Side-chain swaps in a minibinder for a sigma factor

The target is a sigma-70 family RNA polymerase sigma factor from Propionibacteriaceae, possibly just one domain of it.

Target sequence: MDDEAFVALAEELQPRLSRTAWGLSGEVELARDLVQETLVRAYQHRSRVGRARSPEAYVRTILLNLWRSQLRGRRELLTSQVHDAPHRDDLHLERAALLEALAGLSNQQRMIVVLRHIDDLPVKQVADLVGCSEQTVTTQDARALARLRLRTDLADLLEE

Starting binder: MKISLFELYFSFRKLIRKIRKKSDDDDDDDDDDDIIKAIIVYLIFSILLFIFGKETGDWRTFRYLFKQLNQEFFSFLRRKFR

Nothing here was measured: all structures and changes in binding are computed predictions.

Mutant 1 is R17S+E72N+R78Y, made from the starting binder, which serves as the parent until a mutant outranks it. Binder R17 and E72 graze target Q36, while R78 forms a salt bridge with target E29 but lies near the like-charged R32. Would you expect these swaps to help the binder engage?

Result: No, predicted engagement seems unaffected, and the parent stays. S17 makes no lasting contact, N72 still grazes Q36, Y78 rests against E29, and binder R13 gains a hydrogen bond to Q36. Losing an attraction and a repulsion together may roughly cancel.

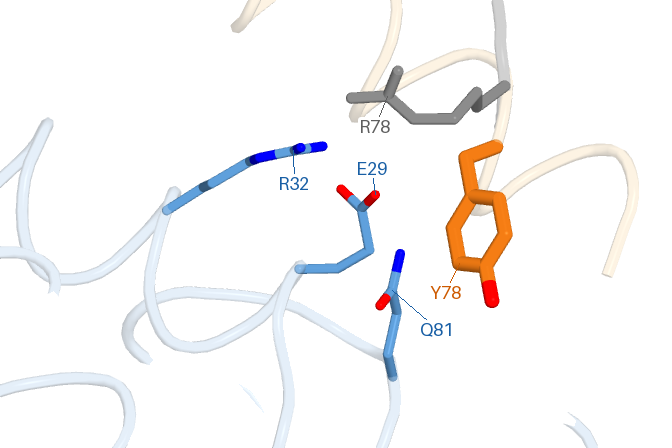
R78Y beside target E29 and R32, with the old side chain gray, the new one orange and target residues blue. These views use one predicted model apiece and draw its polar contacts as dashes; the text counts only contacts that most of the models share.

Mutant 2 is Y9T+R60I. Binder Y9 hydrogen-bonds to target Q36, and R60 lies against target V7 and A8 while pairing with E11. Does this make it bind better?

Result: No, it is predicted to bind worse, and the parent stays. Its placement on the target is uncertain. Isoleucine cannot form a salt bridge and threonine has little reach, so either swap could be responsible.

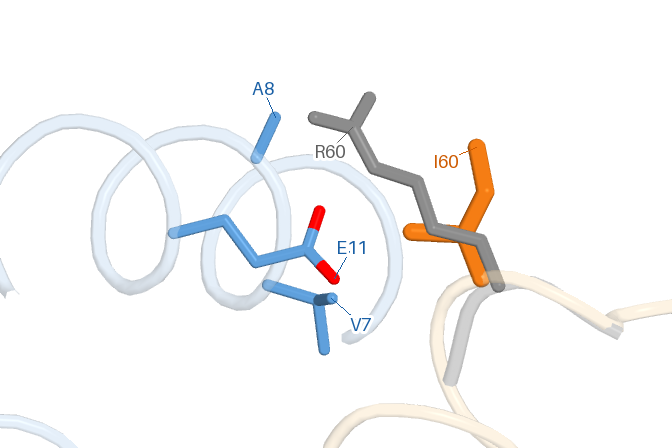
R60I, overlaid on the parent's pose, with target V7, A8 and E11.

Mutant 3 is T61V. Binder T61, in helix 3, sits against target V7. Does the swap weaken or strengthen the grip?

Result: It strengthens the predicted grip, making this the new parent. V61 touches target D3 and E4 as well as V7. Valine keeps threonine's shape but replaces its hydroxyl with a methyl, which probably suits the nonpolar V7 better.

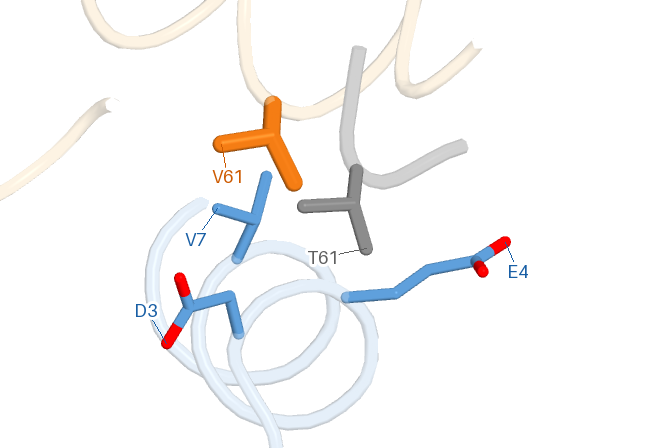
T61V with target D3, E4 and V7.

Mutant 4 is Y9F+R13Y, both in helix 1. Binder Y9 hydrogen-bonds to target Q36, while R13 pairs with target E37 and leans on V40. What happens to binding?

Result: Predicted binding improves, and both swaps are carried forward. F9 only brushes Q36 and V40, but Y13 covers both and hydrogen-bonds to E37. Binder R17 and R20 gain salt bridges to target D33, and Y64 reaches target E11, though Q71 loosens from Q36. Tyrosine plausibly suits a spot with both polar and nonpolar neighbors, but neither swap is tested alone.

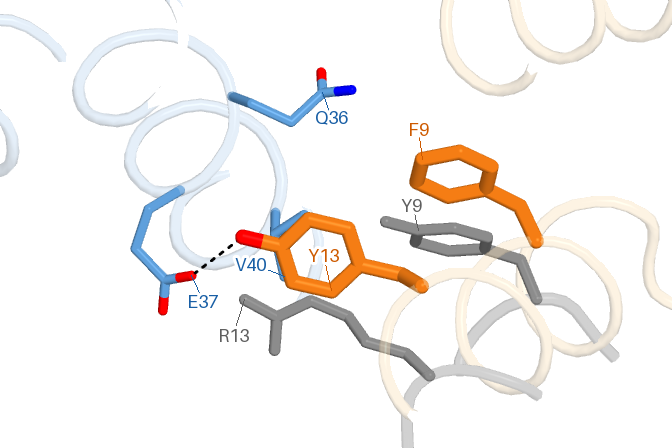
R13Y and Y9F with target Q36, E37 and V40.

Mutant 5 is Y13R+R60Q+E72V. Binder Y13 touches target Q36, E37 and V40, R60 pairs with target E11 beside V7 and A8, and E72 sits near the like-charged target D33. Should these swaps help engagement?

Result: No, they should hinder it, so the parent stays. R13 regains its bridge to E37, V72 grazes Q36, and Q60 hardly reaches its neighbors. Binder R17 switches to E37 and R20 lets go of D33. Binder Q68 and Q71 gain hydrogen bonds to target Q36 and the R32 backbone, but these apparently cannot offset the lost pairing at E11 and D33.

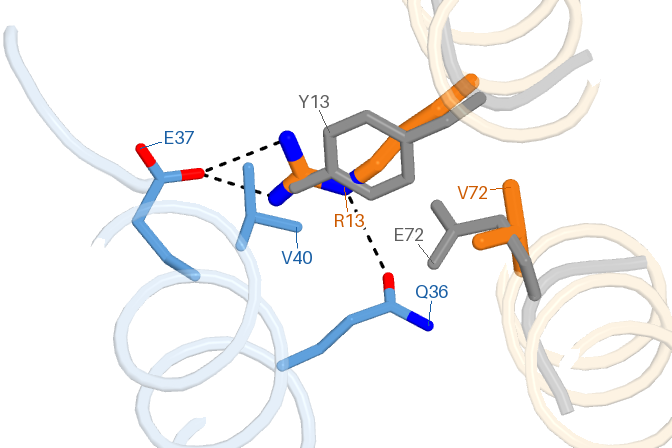
Y13R and E72V with target Q36, E37 and V40.

Mutant 6 is F6Y+F9I+Q68I. Binder F6 nestles among the target's D3, F6, V7 and Y43. Binder F9 skims target Q36 and V40, and Q68 makes a backbone hydrogen bond with Q36. Is binding any better?

Result: No, it is predicted to be far worse, and the swaps are dropped. The model cannot place the binder reliably. A hydroxyl may fit poorly in the largely nonpolar patch around position 6, though either isoleucine could also be at fault.

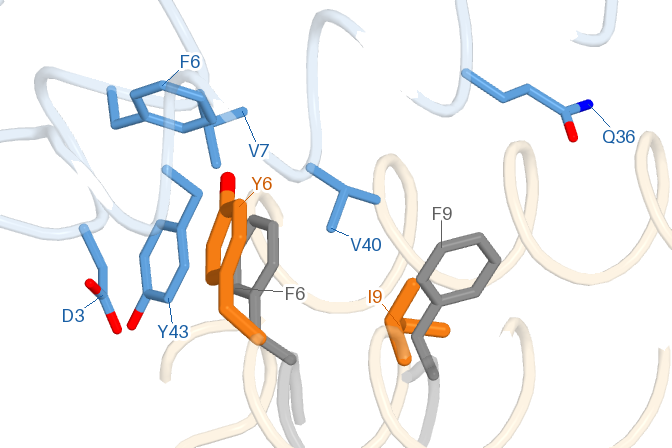
F6Y and F9I with target D3, F6, V7, Q36, V40 and Y43.

Mutant 7 is R78L+F81L. Binder R78 bridges to target E29 near R32, and F81 has no lasting target contact. Is the grip weakened or strengthened?

Result: Neither, as the predicted grip is essentially unchanged, and the parent stays. Neither leucine holds a contact, and binder R79 loses a bridge to target D33. Together with mutant 1, this suggests that R78 contributes little overall.

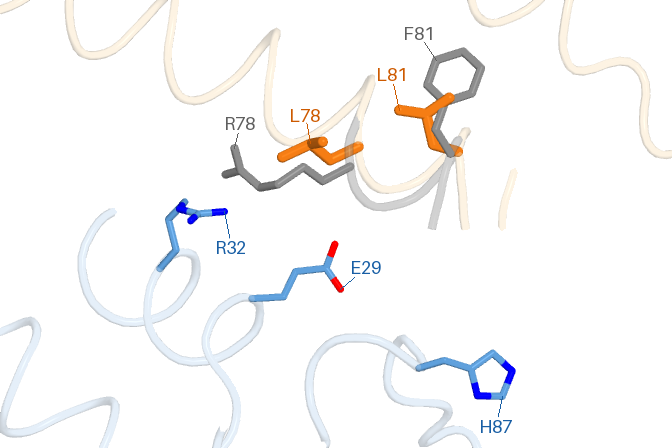
R78L and F81L with target E29, R32 and H87.

Mutant 8 is R20N+V61R. Binder R20 pairs with target D33, and V61 sits against target D3 and V7. How does binding respond?

Result: Predicted binding gets much weaker, so the parent stays. No dependable binding pose emerges. Asparagine gives up the charge facing D33, while arginine, despite the acids nearby, may be too bulky where valine fitted. The two effects cannot be separated.

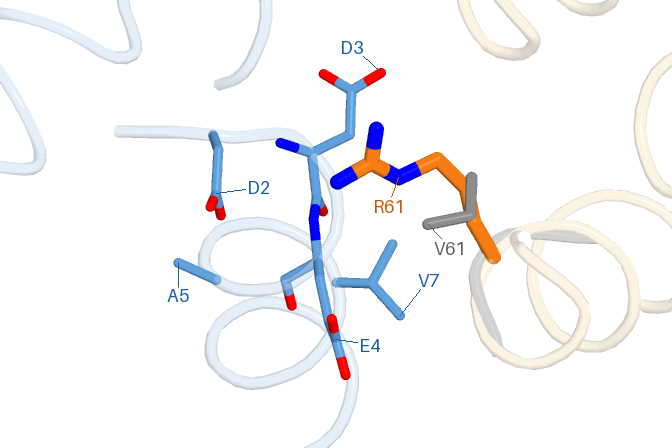
V61R, overlaid on the parent's pose, with target D3, E4 and V7.

Mutant 9 is K21L+S75K. Binder K21 has no regular target partner, and S75 hydrogen-bonds to target E29. Would you expect this pair to help?

Result: No, it should hinder engagement severely, and it is dropped. The pose becomes doubtful. Lysine complements E29 in charge but may be too long for the space serine occupies, and K21L could also contribute.

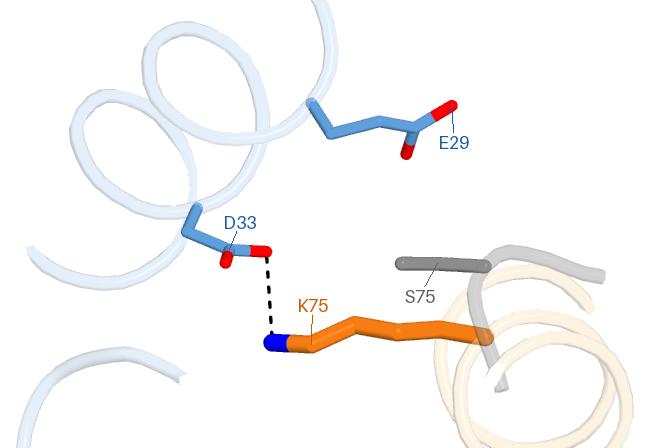
S75K with target E29 and D33.

Mutant 10 is F6M+E72Y. Binder F6 contacts the target's D3, F6, V7 and Y43, and E72 lies near target D33. Does the mutant bind better?

Result: No, it is predicted to bind far worse, with no trustworthy pose, and the parent stays. Flexible methionine may be a poor substitute for a flat ring among aromatic neighbors, or tyrosine may crowd position 72.

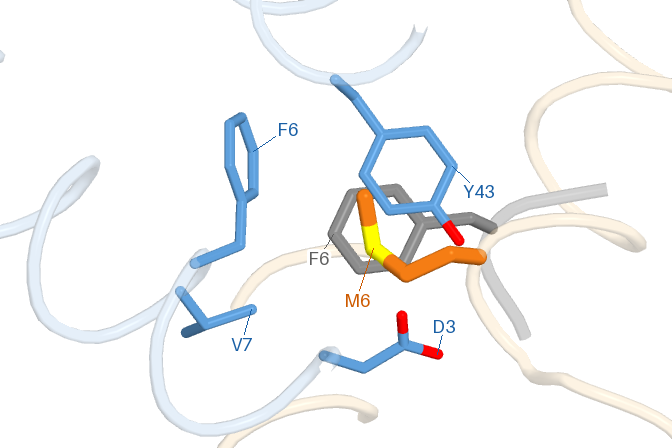
F6M with target D3, F6, V7 and Y43.

Mutant 11 is K37I+Y64F+Q71I. Binder K37, in helix 2, holds no target contact. Binder Y64 lies across target V7, A10 and E11, and Q71 skims target Q14, R32 and Q36. Do these swaps loosen or tighten the grip?

Result: They tighten it in the prediction, giving a new parent. F64 keeps tyrosine's contacts, I71 settles against Q36, and I37 stays off the interface. More nonpolar packing along helix 3 is a plausible reason, although no swap can be credited individually.

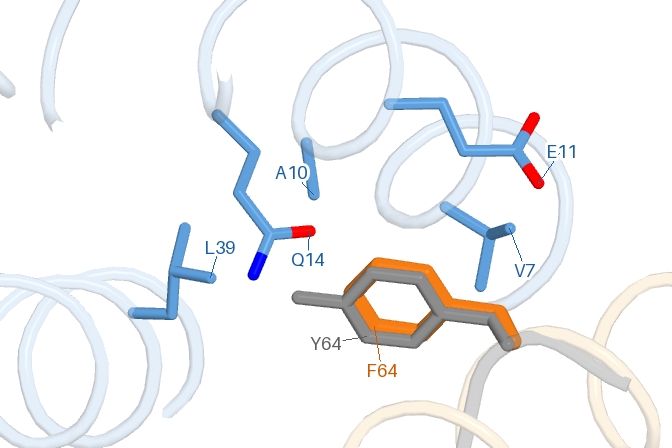
Y64F with target V7, A10, E11, Q14 and L39.

Mutant 12 is D58Q+K80V. Neither binder D58, in a loop, nor K80, in helix 3, keeps contact with the target. What becomes of binding?

Result: It is predicted to improve, and this becomes the parent. Q58 just reaches target E4, while V80 makes no lasting contact. Binder E72 gains a hydrogen bond to target Q36, and R79 loses its bridge to D33. Removing a negative charge near E4 may help, but the contacts explain little.

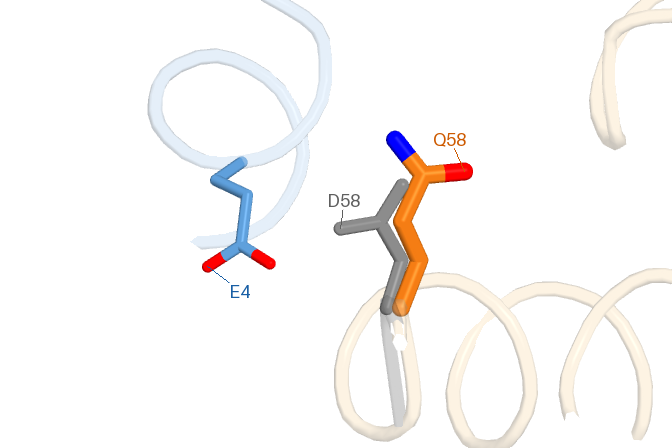
D58Q with target E4.

Mutant 13 is D24N. Binder D24, in helix 1, has no regular target partner. Should the swap help engagement?

Result: No, modelled engagement seems unaffected, and the parent stays. N24 also lacks a partner, so charge here probably matters little.

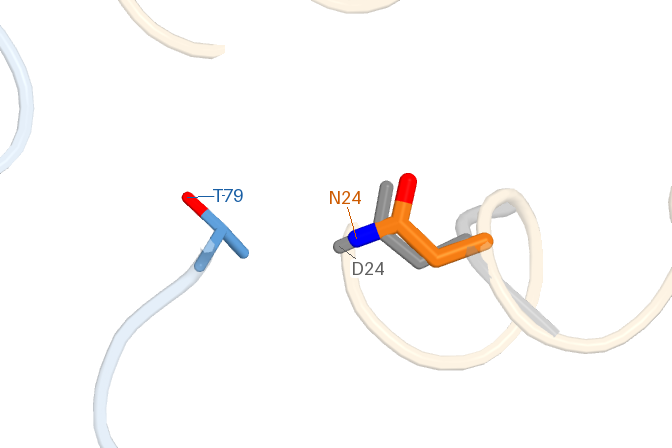
D24N with target T79.

Mutant 14 is F45Y. Binder F45 lies in helix 2, out of contact with the target. Does binding go up?

Result: No, predicted binding falls sharply, and the swap is dropped. The model loses confidence in the pose. Interface contacts do not explain this, but the added hydroxyl might disturb packing between the binder's own helices.

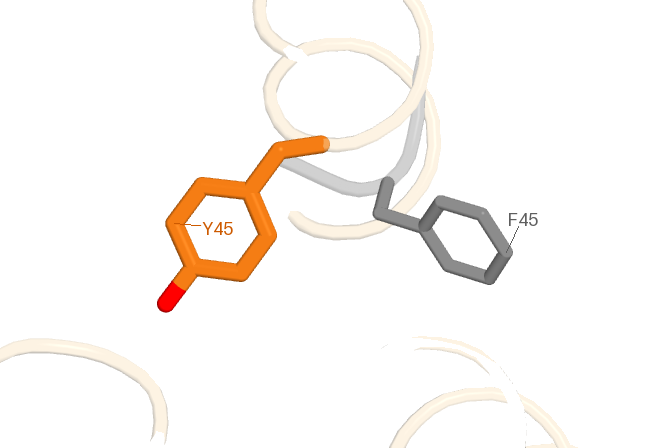
F45Y, overlaid on the parent's pose, with no target residue close enough to draw.

Mutant 15 is L43K. Binder L43, also in helix 2, is away from the target. Is the grip weaker or stronger?

Result: The computed grip is much weaker, so the parent stays. K43 makes no target contact either, yet binder E72 loses its hydrogen bond to target Q36. The effect seems indirect, perhaps from a charge unsettling the binder's nonpolar packing.

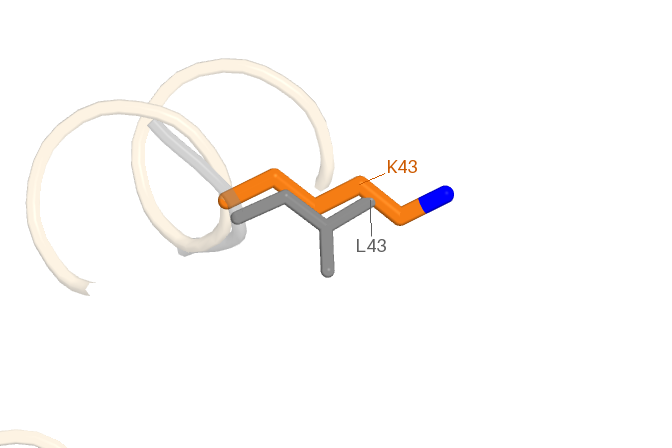
L43K, with no target residue close enough to draw.

Mutant 16 is F64L. Binder F64 spans target V7, A10 and E11. What does the swap do to binding?

Result: Predicted binding gets far weaker, the pose is unreliable, and the parent stays. Both tyrosine and phenylalanine cover this surface, so it probably needs a broad ring, which leucine lacks.

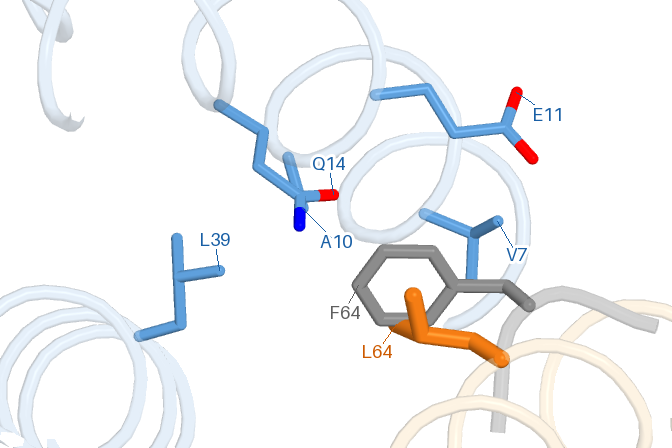
F64L with target V7, A10, E11, Q14 and L39.

Mutant 17 is R20L+D26A+D30E. Binder R20 pairs with target D33, while the loop residues D26 and D30 hold no target contact. Would you expect these swaps to help?

Result: No, they should hinder engagement greatly, and they are dropped. No convincing pose is found. As in mutant 8, losing the charge opposite D33 is a likely factor, though again other swaps accompany it.

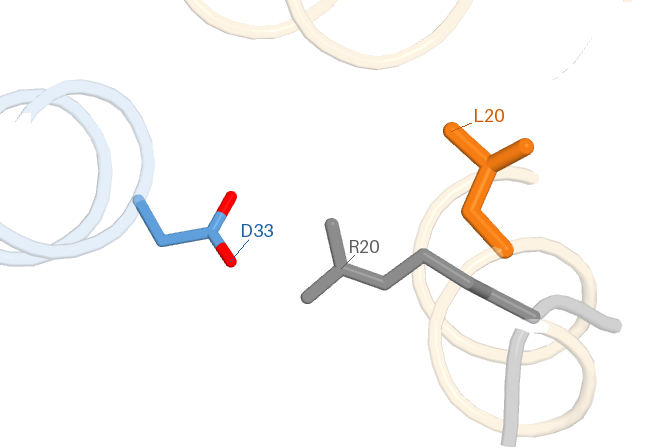
R20L, overlaid on the parent's pose, with target D33.

The best design is mutant 12, which carries Y9F+R13Y+K37I+D58Q+T61V+Y64F+Q71I+K80V. It is predicted to bind far better than the starting binder, with a confidently modelled interface.

Final binder: MKISLFELFFSFYKLIRKIRKKSDDDDDDDDDDDIIIAIIVYLIFSILLFIFGKETGQWRVFRFLFKQLNIEFFSFLRRVFR

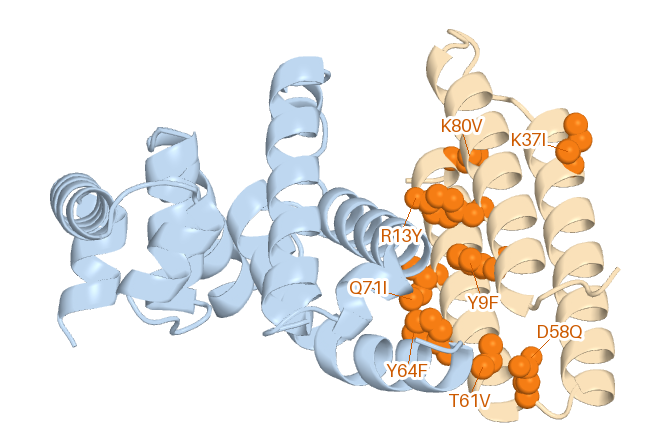
The final complex, with the target pale blue, the binder pale orange and side chains that differ from the start as orange spheres.

The predictions favor a binder whose helices 1 and 3 cover the target's patch of F6, V7, A10, V40 and Y43 with nonpolar side chains. The best design uses phenylalanine at binder positions 6, 10 and 64 and a compact valine at 61, with single swaps supporting the choices at 61 and 64. Tyrosine at 13 and isoleucine at 71 extend the packing toward target V40 and Q36, though each arrived with other swaps.

Around that patch, the predictions favor arginines facing acids: binder R60 opposite target E11, and R17 and R20 opposite D33. Binder Q68, E72 and S75 add hydrogen bonds to target Q14, Q36 and E29, while R78 appears replaceable. They disfavor losing the ring at 64 or adding polarity at helix 2 positions 43 and 45. Less certainly, since these swaps came in combinations, they disfavor replacing binder F6, removing the charge at 20 or 60, and putting long side chains at 61 or 75.